# Nanobody replacements against an S-Ena type endospore appendage

A phenylalanine is the only aromatic residue in the patch of target considered here, a stretch of strands and loops on the S-Ena type endospore appendage of Bacillaceae. The binder is a 126-residue nanobody with three binding loops, CDR1, CDR2 and CDR3. Every structure and binding effect below comes from computation, and none from measurement.

Target sequence: MNIRKQNHSIPPIHCHDVPHKVTACKKRLVGNEICGNIKQDCNGEFVTYWKAIGITPLPSGSVTVMNKSNCVMTVGANLDCYGCSCDGSCTNVKLFTLTEKDQSKSITLGSIACLMISCDGEVNQKASGRFCIELHYEKDCLPGEAD

Starting nanobody: QVQLVESGGGLVQAGGSLRLSCAVSGRITGPYRMGWFRQAPGKEREFVAGISEGGITTYVADSAKGRFTISRDNAKNSVYLQMDSLKPEDTALYYCAAQVIRGGPLELVPEDVDYWGQGTQVTVSS

This is the structural model for those sequences.
Amino acid sequence: MNIRKQNHSIPPIHCHDVPHKVTACKKRLVGNEICGNIKQDCNGEFVTYWKAIGITPLPSGSVTVMNKSNCVMTVGANLDCYGCSCDGSCTNVKLFTLTEKDQSKSITLGSIACLMISCDGEVNQKASGRFCIELHYEKDCLPGEAD
Amino acid sequence: QVQLVESGGGLVQAGGSLRLSCAVSGRITGPYRMGWFRQAPGKEREFVAGISEGGITTYVADSAKGRFTISRDNAKNSVYLQMDSLKPEDTALYYCAAQVIRGGPLELVPEDVDYWGQGTQVTVSS
Repeated sequence: MNIRKQNHSIPPIHCHDVPHKVTACKKRLVGNEICGNIKQDCNGEFVTYWKAIGITPLPSGSVTVMNKSNCVMTVGANLDCYGCSCDGSCTNVKLFTLTEKDQSKSITLGSIACLMISCDGEVNQKASGRFCIELHYEKDCLPGEAD
Repeated sequence: QVQLVESGGGLVQAGGSLRLSCAVSGRITGPYRMGWFRQAPGKEREFVAGISEGGITTYVADSAKGRFTISRDNAKNSVYLQMDSLKPEDTALYYCAAQVIRGGPLELVPEDVDYWGQGTQVTVSS
């Protein structure tokens, strides 16, 4: 039996299965690591590799990118607009550029909404590499989870 | 405030060359692509050439392919259009353009341009 200790003319968590009652709870900080391969044409086009959806406030975290190709990688981010918006009201930043094969760089950000990478090279050249993002964000409690 | 300032326009005879320059004053904080558009009297503004953030990858419209070359000097915050073998039909007002971090090809479209220059006139006489 899982009890909801409260009755506001209704009940709590323990809760068991159960008509809904909201109890106070603290938001908690959740950590998550996301890694992936970078593969794209070296044609100057930005490709999105990660974006936040439905996370409020936006996560903080660290981004690491490793270039395993001879293309030049420009790593960009949006800090405050879901979906990698590029309009003038959003904070877009260039994080760094990786100009050499086997070069990696990292940056820690207080807020990140998306990660995008543009690669430059010769006609038909392909870029390869890896990225990792360590994220921290707040998660709301569900009703009944506070105990 | 960000401004794009073109220079290098002028009058030139057919077969001649001009080099247009565009300097970015102020600071664009995100990565951005650059390009050139042109507008002849009575016509819509048309794309001429585009260049990536890194300055290596370029795209030139078919009407200018083989004759025009776009280049970029990030240390000087400048983009250039070298125009060779000029024809009377190249006569137009030439605009520098910048597009902040955005997917899609280097063939820019006007509605996705974030900053425009004032334009510099190129006139090619017969």

Numbering runs sequentially along each chain, without an antibody scheme. Replacements are always in the binder, and each round is compared with the baseline, the best design so far. The first baseline is the starting nanobody, which has no reliable predicted position on the target.

## Round 1: p.Gly30Ile/p.Pro31Leu

What do these two CDR1 replacements do to binding?

Result: They enhance predicted binding, and the variant becomes the baseline. The nanobody now settles into a defined pose. Ile30 rests on target Thr91, while Leu31 lies against target Phe46, Asn92, Val93 and Lys94 and forms a backbone-to-backbone hydrogen bond with Asn92. Leucine offers both a greasy side chain and the backbone NH that proline lacks, which may help, but the two replacements share the credit.

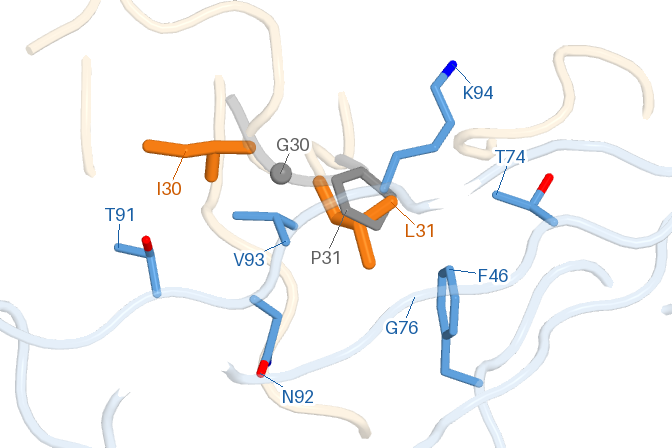
Binder p.Gly30Ile/p.Pro31Leu near target Phe46, Thr91 and Asn92, with old side chains gray, new ones orange and target residues blue. Each close-up shows one of several predicted models, with close polar atoms joined by dashes; only those that persist from model to model count as bonds in the text.

## Round 2: p.Leu31Phe/p.Ile56Gly/p.Asp112Asn

With one replacement in each loop, is this a stronger binder than the baseline, or a weaker one?

Result: A far weaker one in the prediction, with no dependable pose. Phenylalanine may crowd the place Leu31 fills beside target Phe46. Glycine removes the Ile56 side chain that covers target Val72, Asp120 and Gly121. Binder Asp112 has no consistent contact to lose. The individual effects cannot be separated.

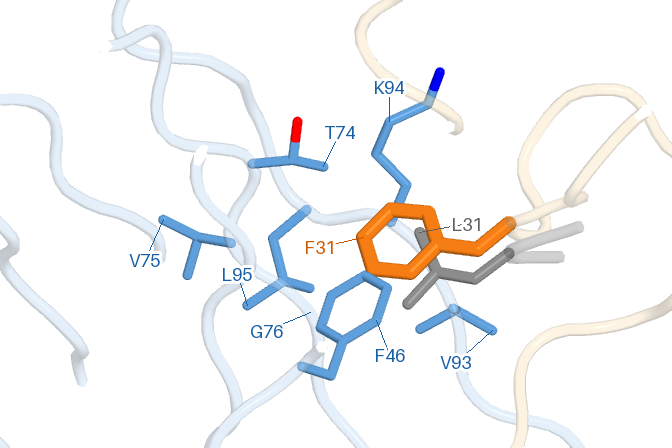
Binder p.Leu31Phe near target Phe46, Val93 and Lys94.

## Round 3: p.Ile30Gly/p.Leu31Ala/p.Leu106Phe

Do two smaller CDR1 side chains and a larger one in CDR3 leave binding intact?

Result: No, predicted binding falls sharply and the pose becomes uncertain. Gly30 and Ala31 give up most of the carbon surface that meets target Thr91 and Phe46, a likely cause. Binder Leu106 only grazes target Glu45 in the baseline, and the part played by its replacement is unclear.

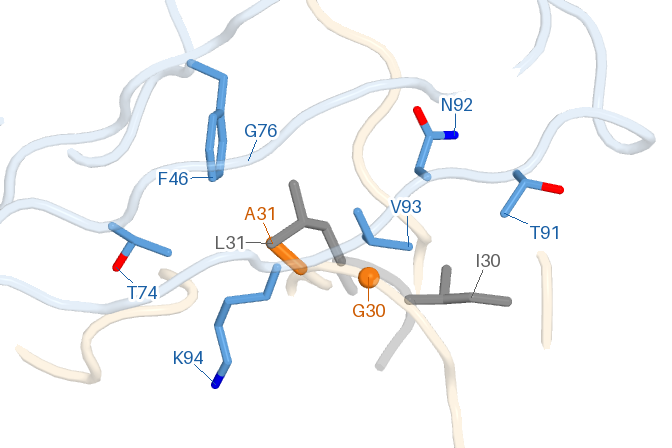
Binder p.Ile30Gly/p.Leu31Ala near target Phe46, Thr91 and Val93.

## Round 4: p.Gly54Glu/p.Ile56Gln

How does this CDR2 pair affect binding?

Result: It severely impairs predicted binding, leaving no trustworthy pose. In the baseline, binder Gly54 and Ile56 both make backbone hydrogen bonds to target Asp120. Glutamate would bring a negative charge close to that carboxylate, and glutamine would put a polar group against target Val72. Either could be responsible.

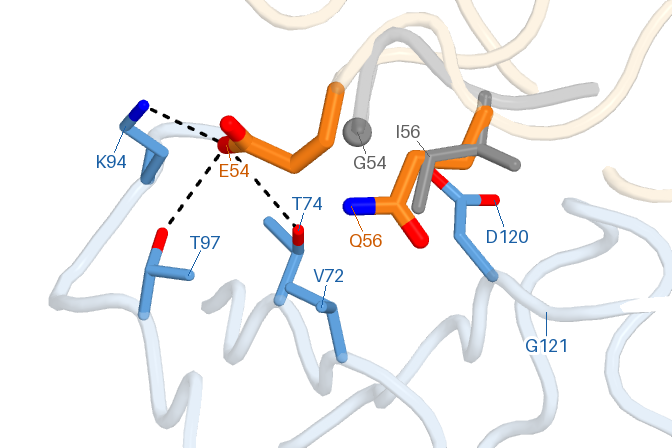
Binder p.Gly54Glu/p.Ile56Gln near target Val72, Asp120 and Gly121.

## Round 5: p.Arg102Phe

Does this CDR3 replacement make a stronger binder or a weaker one?

Result: A weaker one, as modelled. Arg102 brushes target Cys84, Cys86, Gly88 and Asn92. Phenylalanine also reaches Ser85, Asp87 and Cys90, but just as lightly. Elsewhere, binder Arg33 gains a hydrogen bond to the backbone of target Gly44, while binder Glu53 loses its salt bridge to target Lys94 and binder Ile56 its backbone bond to target Asp120. Wider glancing contact seems a poor trade for those polar links.

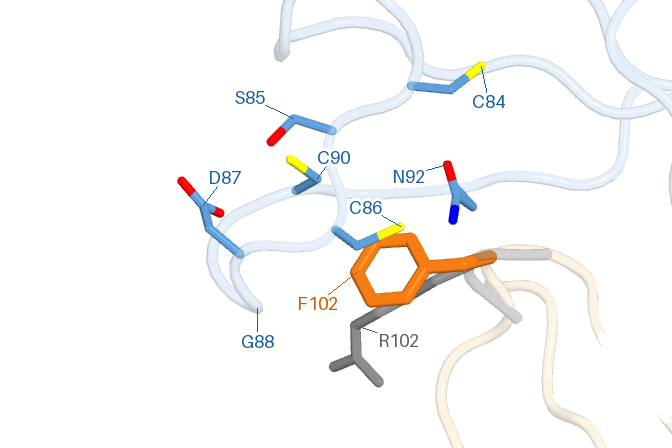
Binder p.Arg102Phe near target Cys84, Cys86, Asp87 and Asn92.

## Round 6: p.Leu31Phe/p.Thr57Asp/p.Gly104Arg

Does binding survive these replacements across all three loops?

Result: No, it is computed to be much weaker, and the binder cannot be placed reliably. Phe31 again displaces the leucine beside target Phe46. Asp57 puts an acid where threonine rests on target Asn43, not far from Asp120. Arg104 replaces a glycine that skims target Glu45. Crowding or charge repulsion is plausible, but neither is isolated.

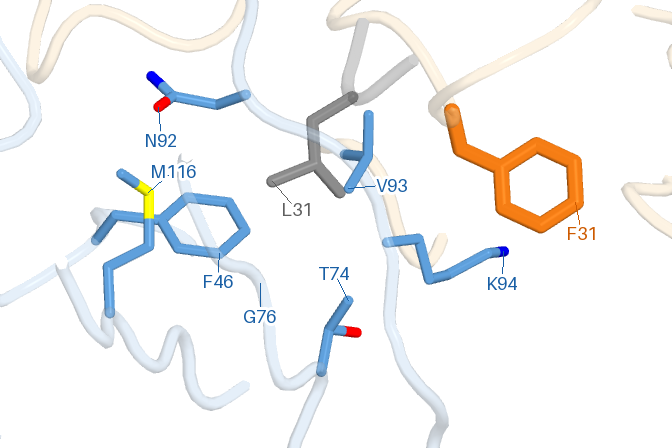
Binder p.Leu31Phe, overlaid on the baseline pose, near target Phe46, Asn92 and Lys94.

## Round 7: p.Thr57Glu

What does a glutamate at this CDR2 position do to binding?

Result: It greatly impairs predicted binding, and no convincing pose remains. This single replacement removes the threonine lying against target Asn43. The new carboxylate would sit near target Asp120, so repulsion between like charges is a reasonable inference.

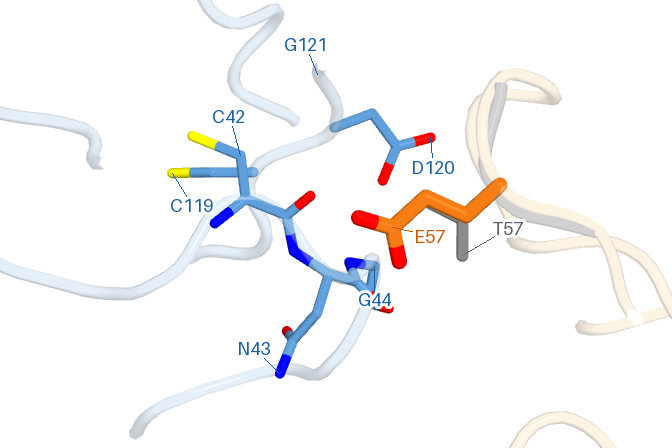
Binder p.Thr57Glu, overlaid on the baseline pose, near target Asn43, Gly44 and Asp120.

## Round 8: p.Thr29Ile/p.Ile30Asn/p.Ile56Lys

Is this CDR1 and CDR2 variant stronger or weaker than the baseline?

Result: It is predicted to be far weaker, without a settled pose. Binder Thr29 bonds to target Lys94 backbone to backbone, which isoleucine could in principle also do. The other replacements swap hydrophobic side chains for polar ones against target Thr91 and Val72. Lysine might seem suited to nearby Asp120, but any such attraction fails to rescue this combination.

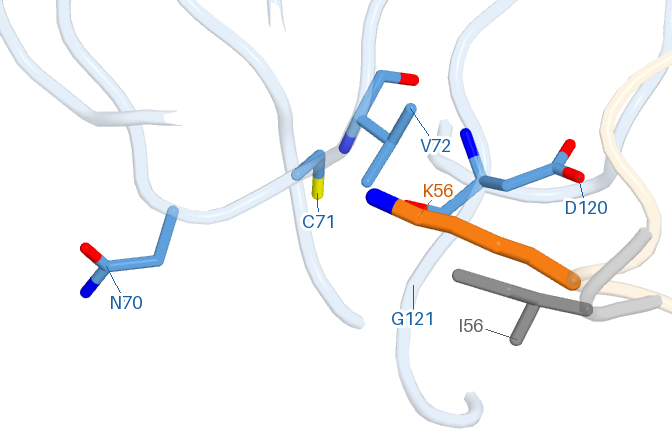
Binder p.Ile56Lys, overlaid on the baseline pose, near target Val72, Asp120 and Gly121.

## Round 9: p.Ser52Thr/p.Thr57Ser/p.Ile101Lys

Do two conservative CDR2 replacements and a CDR3 lysine preserve binding?

Result: No, modelled binding drops steeply and the pose is unresolved. Binder Ser52 sits against target Gly44 and hydrogen-bonds to Asp120, where an extra methyl may not fit. Ser57 offers target Asn43 less surface than threonine does. Lys101 brings charge to where isoleucine meets target Phe46. Any of the three may contribute.

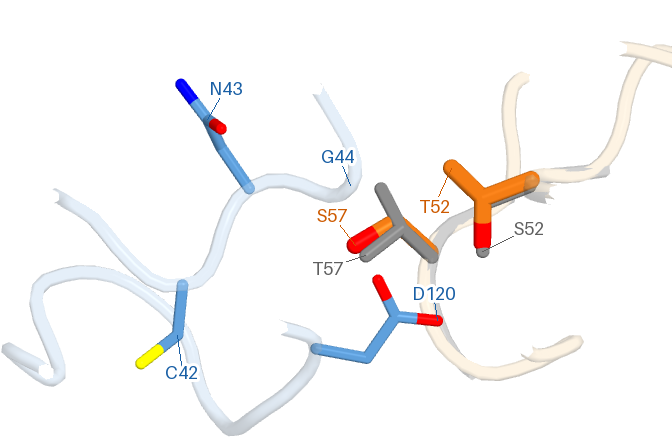
Binder p.Ser52Thr/p.Thr57Ser, overlaid on the baseline pose, near target Asn43, Gly44 and Asp120.

## Round 10: p.Arg27Ser/p.Glu53Met

What happens to binding when CDR1 and CDR2 each give up a charge?

Result: Predicted binding is impaired, and the pose is in doubt. Binder Arg27 makes only fleeting contact with target Thr91, whereas binder Glu53 forms a salt bridge with target Lys94 that methionine cannot supply. The missing bridge is the likelier explanation, though it is not tested alone.

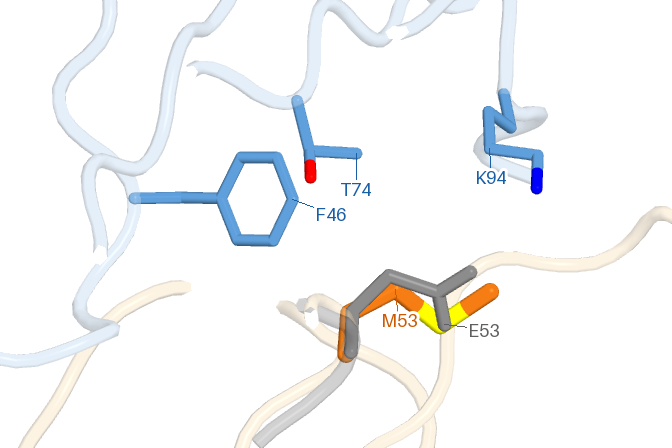
Binder p.Glu53Met near target Phe46, Thr74 and Lys94.

## Round 11: p.Leu31Tyr/p.Thr57Ile/p.Leu106Phe

Do these three bulkier side chains give a stronger binder or a weaker one?

Result: A much weaker one by prediction, with no secure placement. Tyrosine, like phenylalanine, may be too large for the spot Leu31 occupies between target Phe46 and Lys94. Ile57 removes a hydroxyl beside target Asn43, and Phe106 alters a marginal contact with target Glu45. Suspicion falls on position 31, without proof.

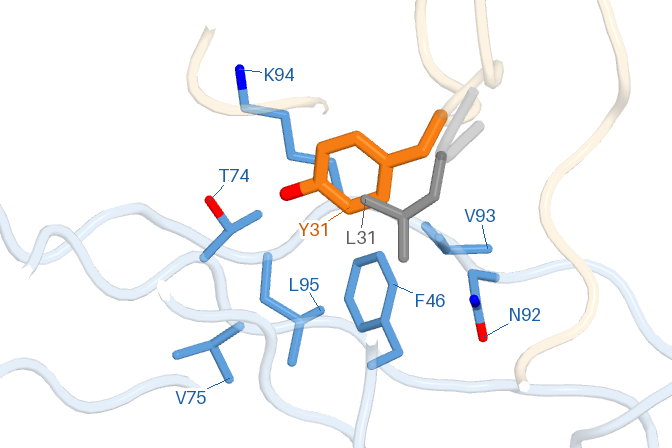
Binder p.Leu31Tyr near target Phe46, Asn92 and Lys94.

## Round 12: p.Thr29Ser/p.Thr57Tyr

Does exchanging these CDR1 and CDR2 threonines leave binding intact?

Result: Yes, predicted binding is essentially untouched, and the baseline stays. Ser29 keeps the backbone bond to target Lys94, and Tyr57 leans on target Asn43 as threonine does. Position 57 apparently has room for a large neutral side chain, which suggests that glutamate's problem there is charge more than size.

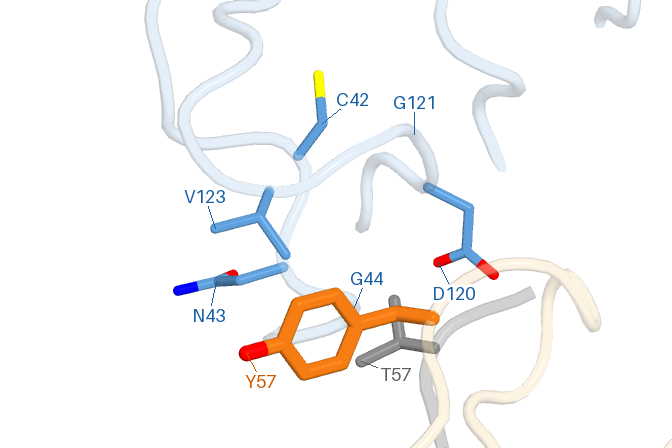
Binder p.Thr57Tyr near target Asn43, Gly44 and Asp120.

## Round 13: p.Gly54Ala

What does one added methyl group in CDR2 do to binding?

Result: It greatly enhances predicted binding, and this variant becomes the baseline. Ala54 nestles against target Asp120 in place of glycine's backbone hydrogen bond. Binder Gly55 also loses its backbone bond to Asp120, while binder Thr57 gains one. The methyl probably fills a small gap and steadies the loop around the aspartate, without the bulk and charge of the glutamate in round 4.

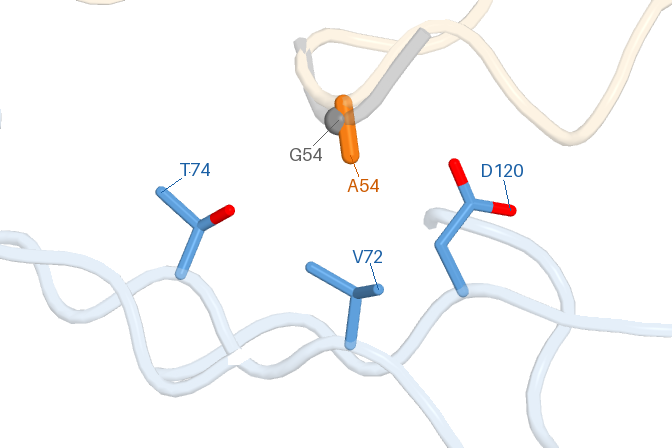
Binder p.Gly54Ala near target Val72, Thr74 and Asp120.

## Round 14: p.Thr29Asp/p.Gly104Arg/p.Leu106Phe

With one CDR1 and two CDR3 replacements, is the binder stronger or weaker?

Result: Stronger, according to the model, and all three are carried into the baseline. Asp29 retains the backbone bond to target Lys94. Arg104 keeps glycine's light contact with target Glu45 and also grazes Asp87, so its positive charge may suit these acids, although no salt bridge appears. Leu106 rests on Glu45 in the outgoing baseline, whereas Phe106 hydrogen-bonds to it through the backbone. No single replacement can claim the gain, but Arg104 and Phe106, both seen in weaker variants earlier, are acceptable in this setting.

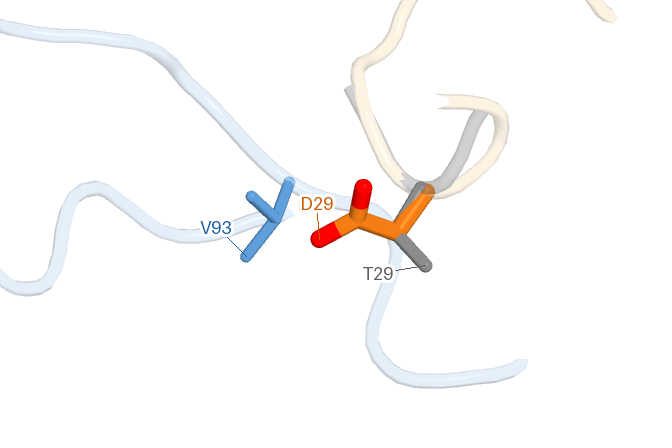
Binder p.Thr29Asp near target Val93.

## Round 15: p.Ile101Val/p.Pro110Ala

Does binding hold up when two CDR3 residues are trimmed?

Result: Yes, it is computed to be about the same, so the baseline is kept. Val101 preserves isoleucine's contact with target Phe46 and its backbone bond to Asn92, and additionally meets Met116. Neither proline nor alanine at binder position 110 engages the target consistently. A slightly smaller hydrophobic residue seems sufficient at 101.

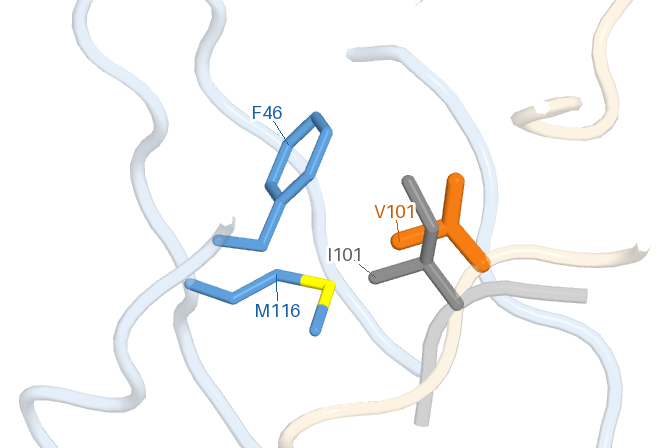
Binder p.Ile101Val near target Phe46 and Met116.

## Round 16: p.Ile101Gln

What does a glutamine at this CDR3 position do to binding?

Result: It strongly impairs predicted binding, and the baseline stands. Gln101 still touches target Phe46 and bonds to Asn92 through its backbone, so the local contacts do not explain the drop. Farther off, binder Ile56 loses its backbone bond to target Asp120. A polar amide may be a poor partner for the aromatic ring, even where contact persists.

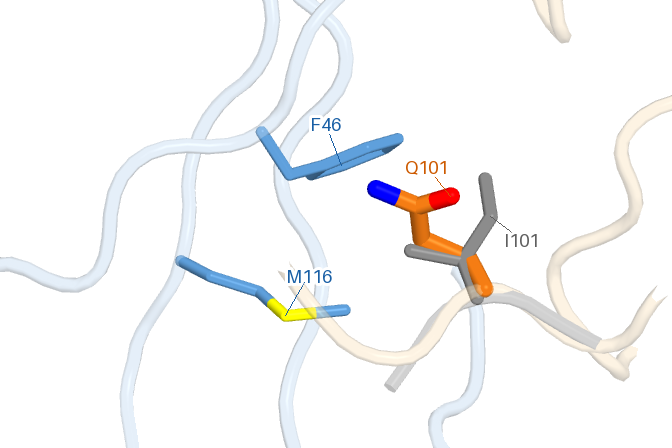
Binder p.Ile101Gln near target Phe46 and Met116.

## The best design

The round 14 variant is best overall, with a confidently modelled interface and far better predicted binding than the start. It carries p.Thr29Asp/p.Gly30Ile/p.Pro31Leu/p.Gly54Ala/p.Gly104Arg/p.Leu106Phe.

Final nanobody: QVQLVESGGGLVQAGGSLRLSCAVSGRIDILYRMGWFRQAPGKEREFVAGISEAGITTYVADSAKGRFTISRDNAKNSVYLQMDSLKPEDTALYYCAAQVIRGRPFELVPEDVDYWGQGTQVTVSS

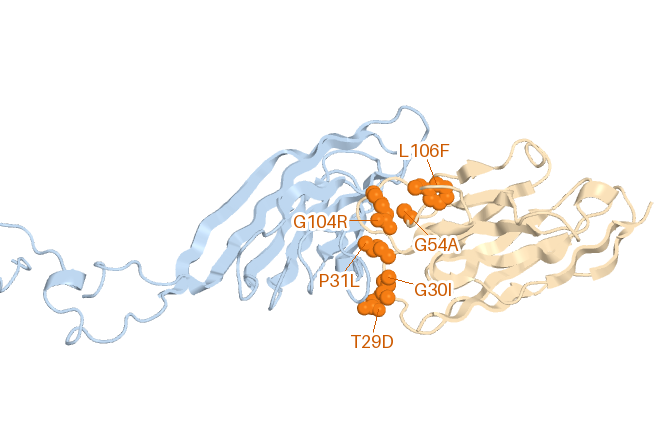
The whole final complex, with the target pale blue, the binder pale orange and side chains that differ from the start as orange spheres.

## What this target wants from a binder

Around target Phe46 and Thr91, the predictions favor aliphatic side chains: isoleucine at binder position 30, leucine at 31, and isoleucine or valine at 101. Backbone bonds from binder 29, 31 and 101 secure target Lys94 and Asn92, with threonine, serine and aspartate all serving at 29.

Around target Asp120, they favor an uncharged rim of binder Ser52, Ala54, Ile56 and Thr57, combining hydrogen bonds with close packing. Opposite charges pair elsewhere: binder Glu53 with target Lys94, and binder Arg33 with target Glu45, which the backbone of binder Phe106 also engages.

The clearest things to avoid are glutamate at binder 57, glutamine at 101 and phenylalanine at 102, each predicted to weaken binding on its own. With less certainty, because they appear only in combinations, the predictions also disfavor an aromatic residue or alanine at 31, glycine or polar residues at 30 and 56, an acid at 54, and loss of the acid at 53.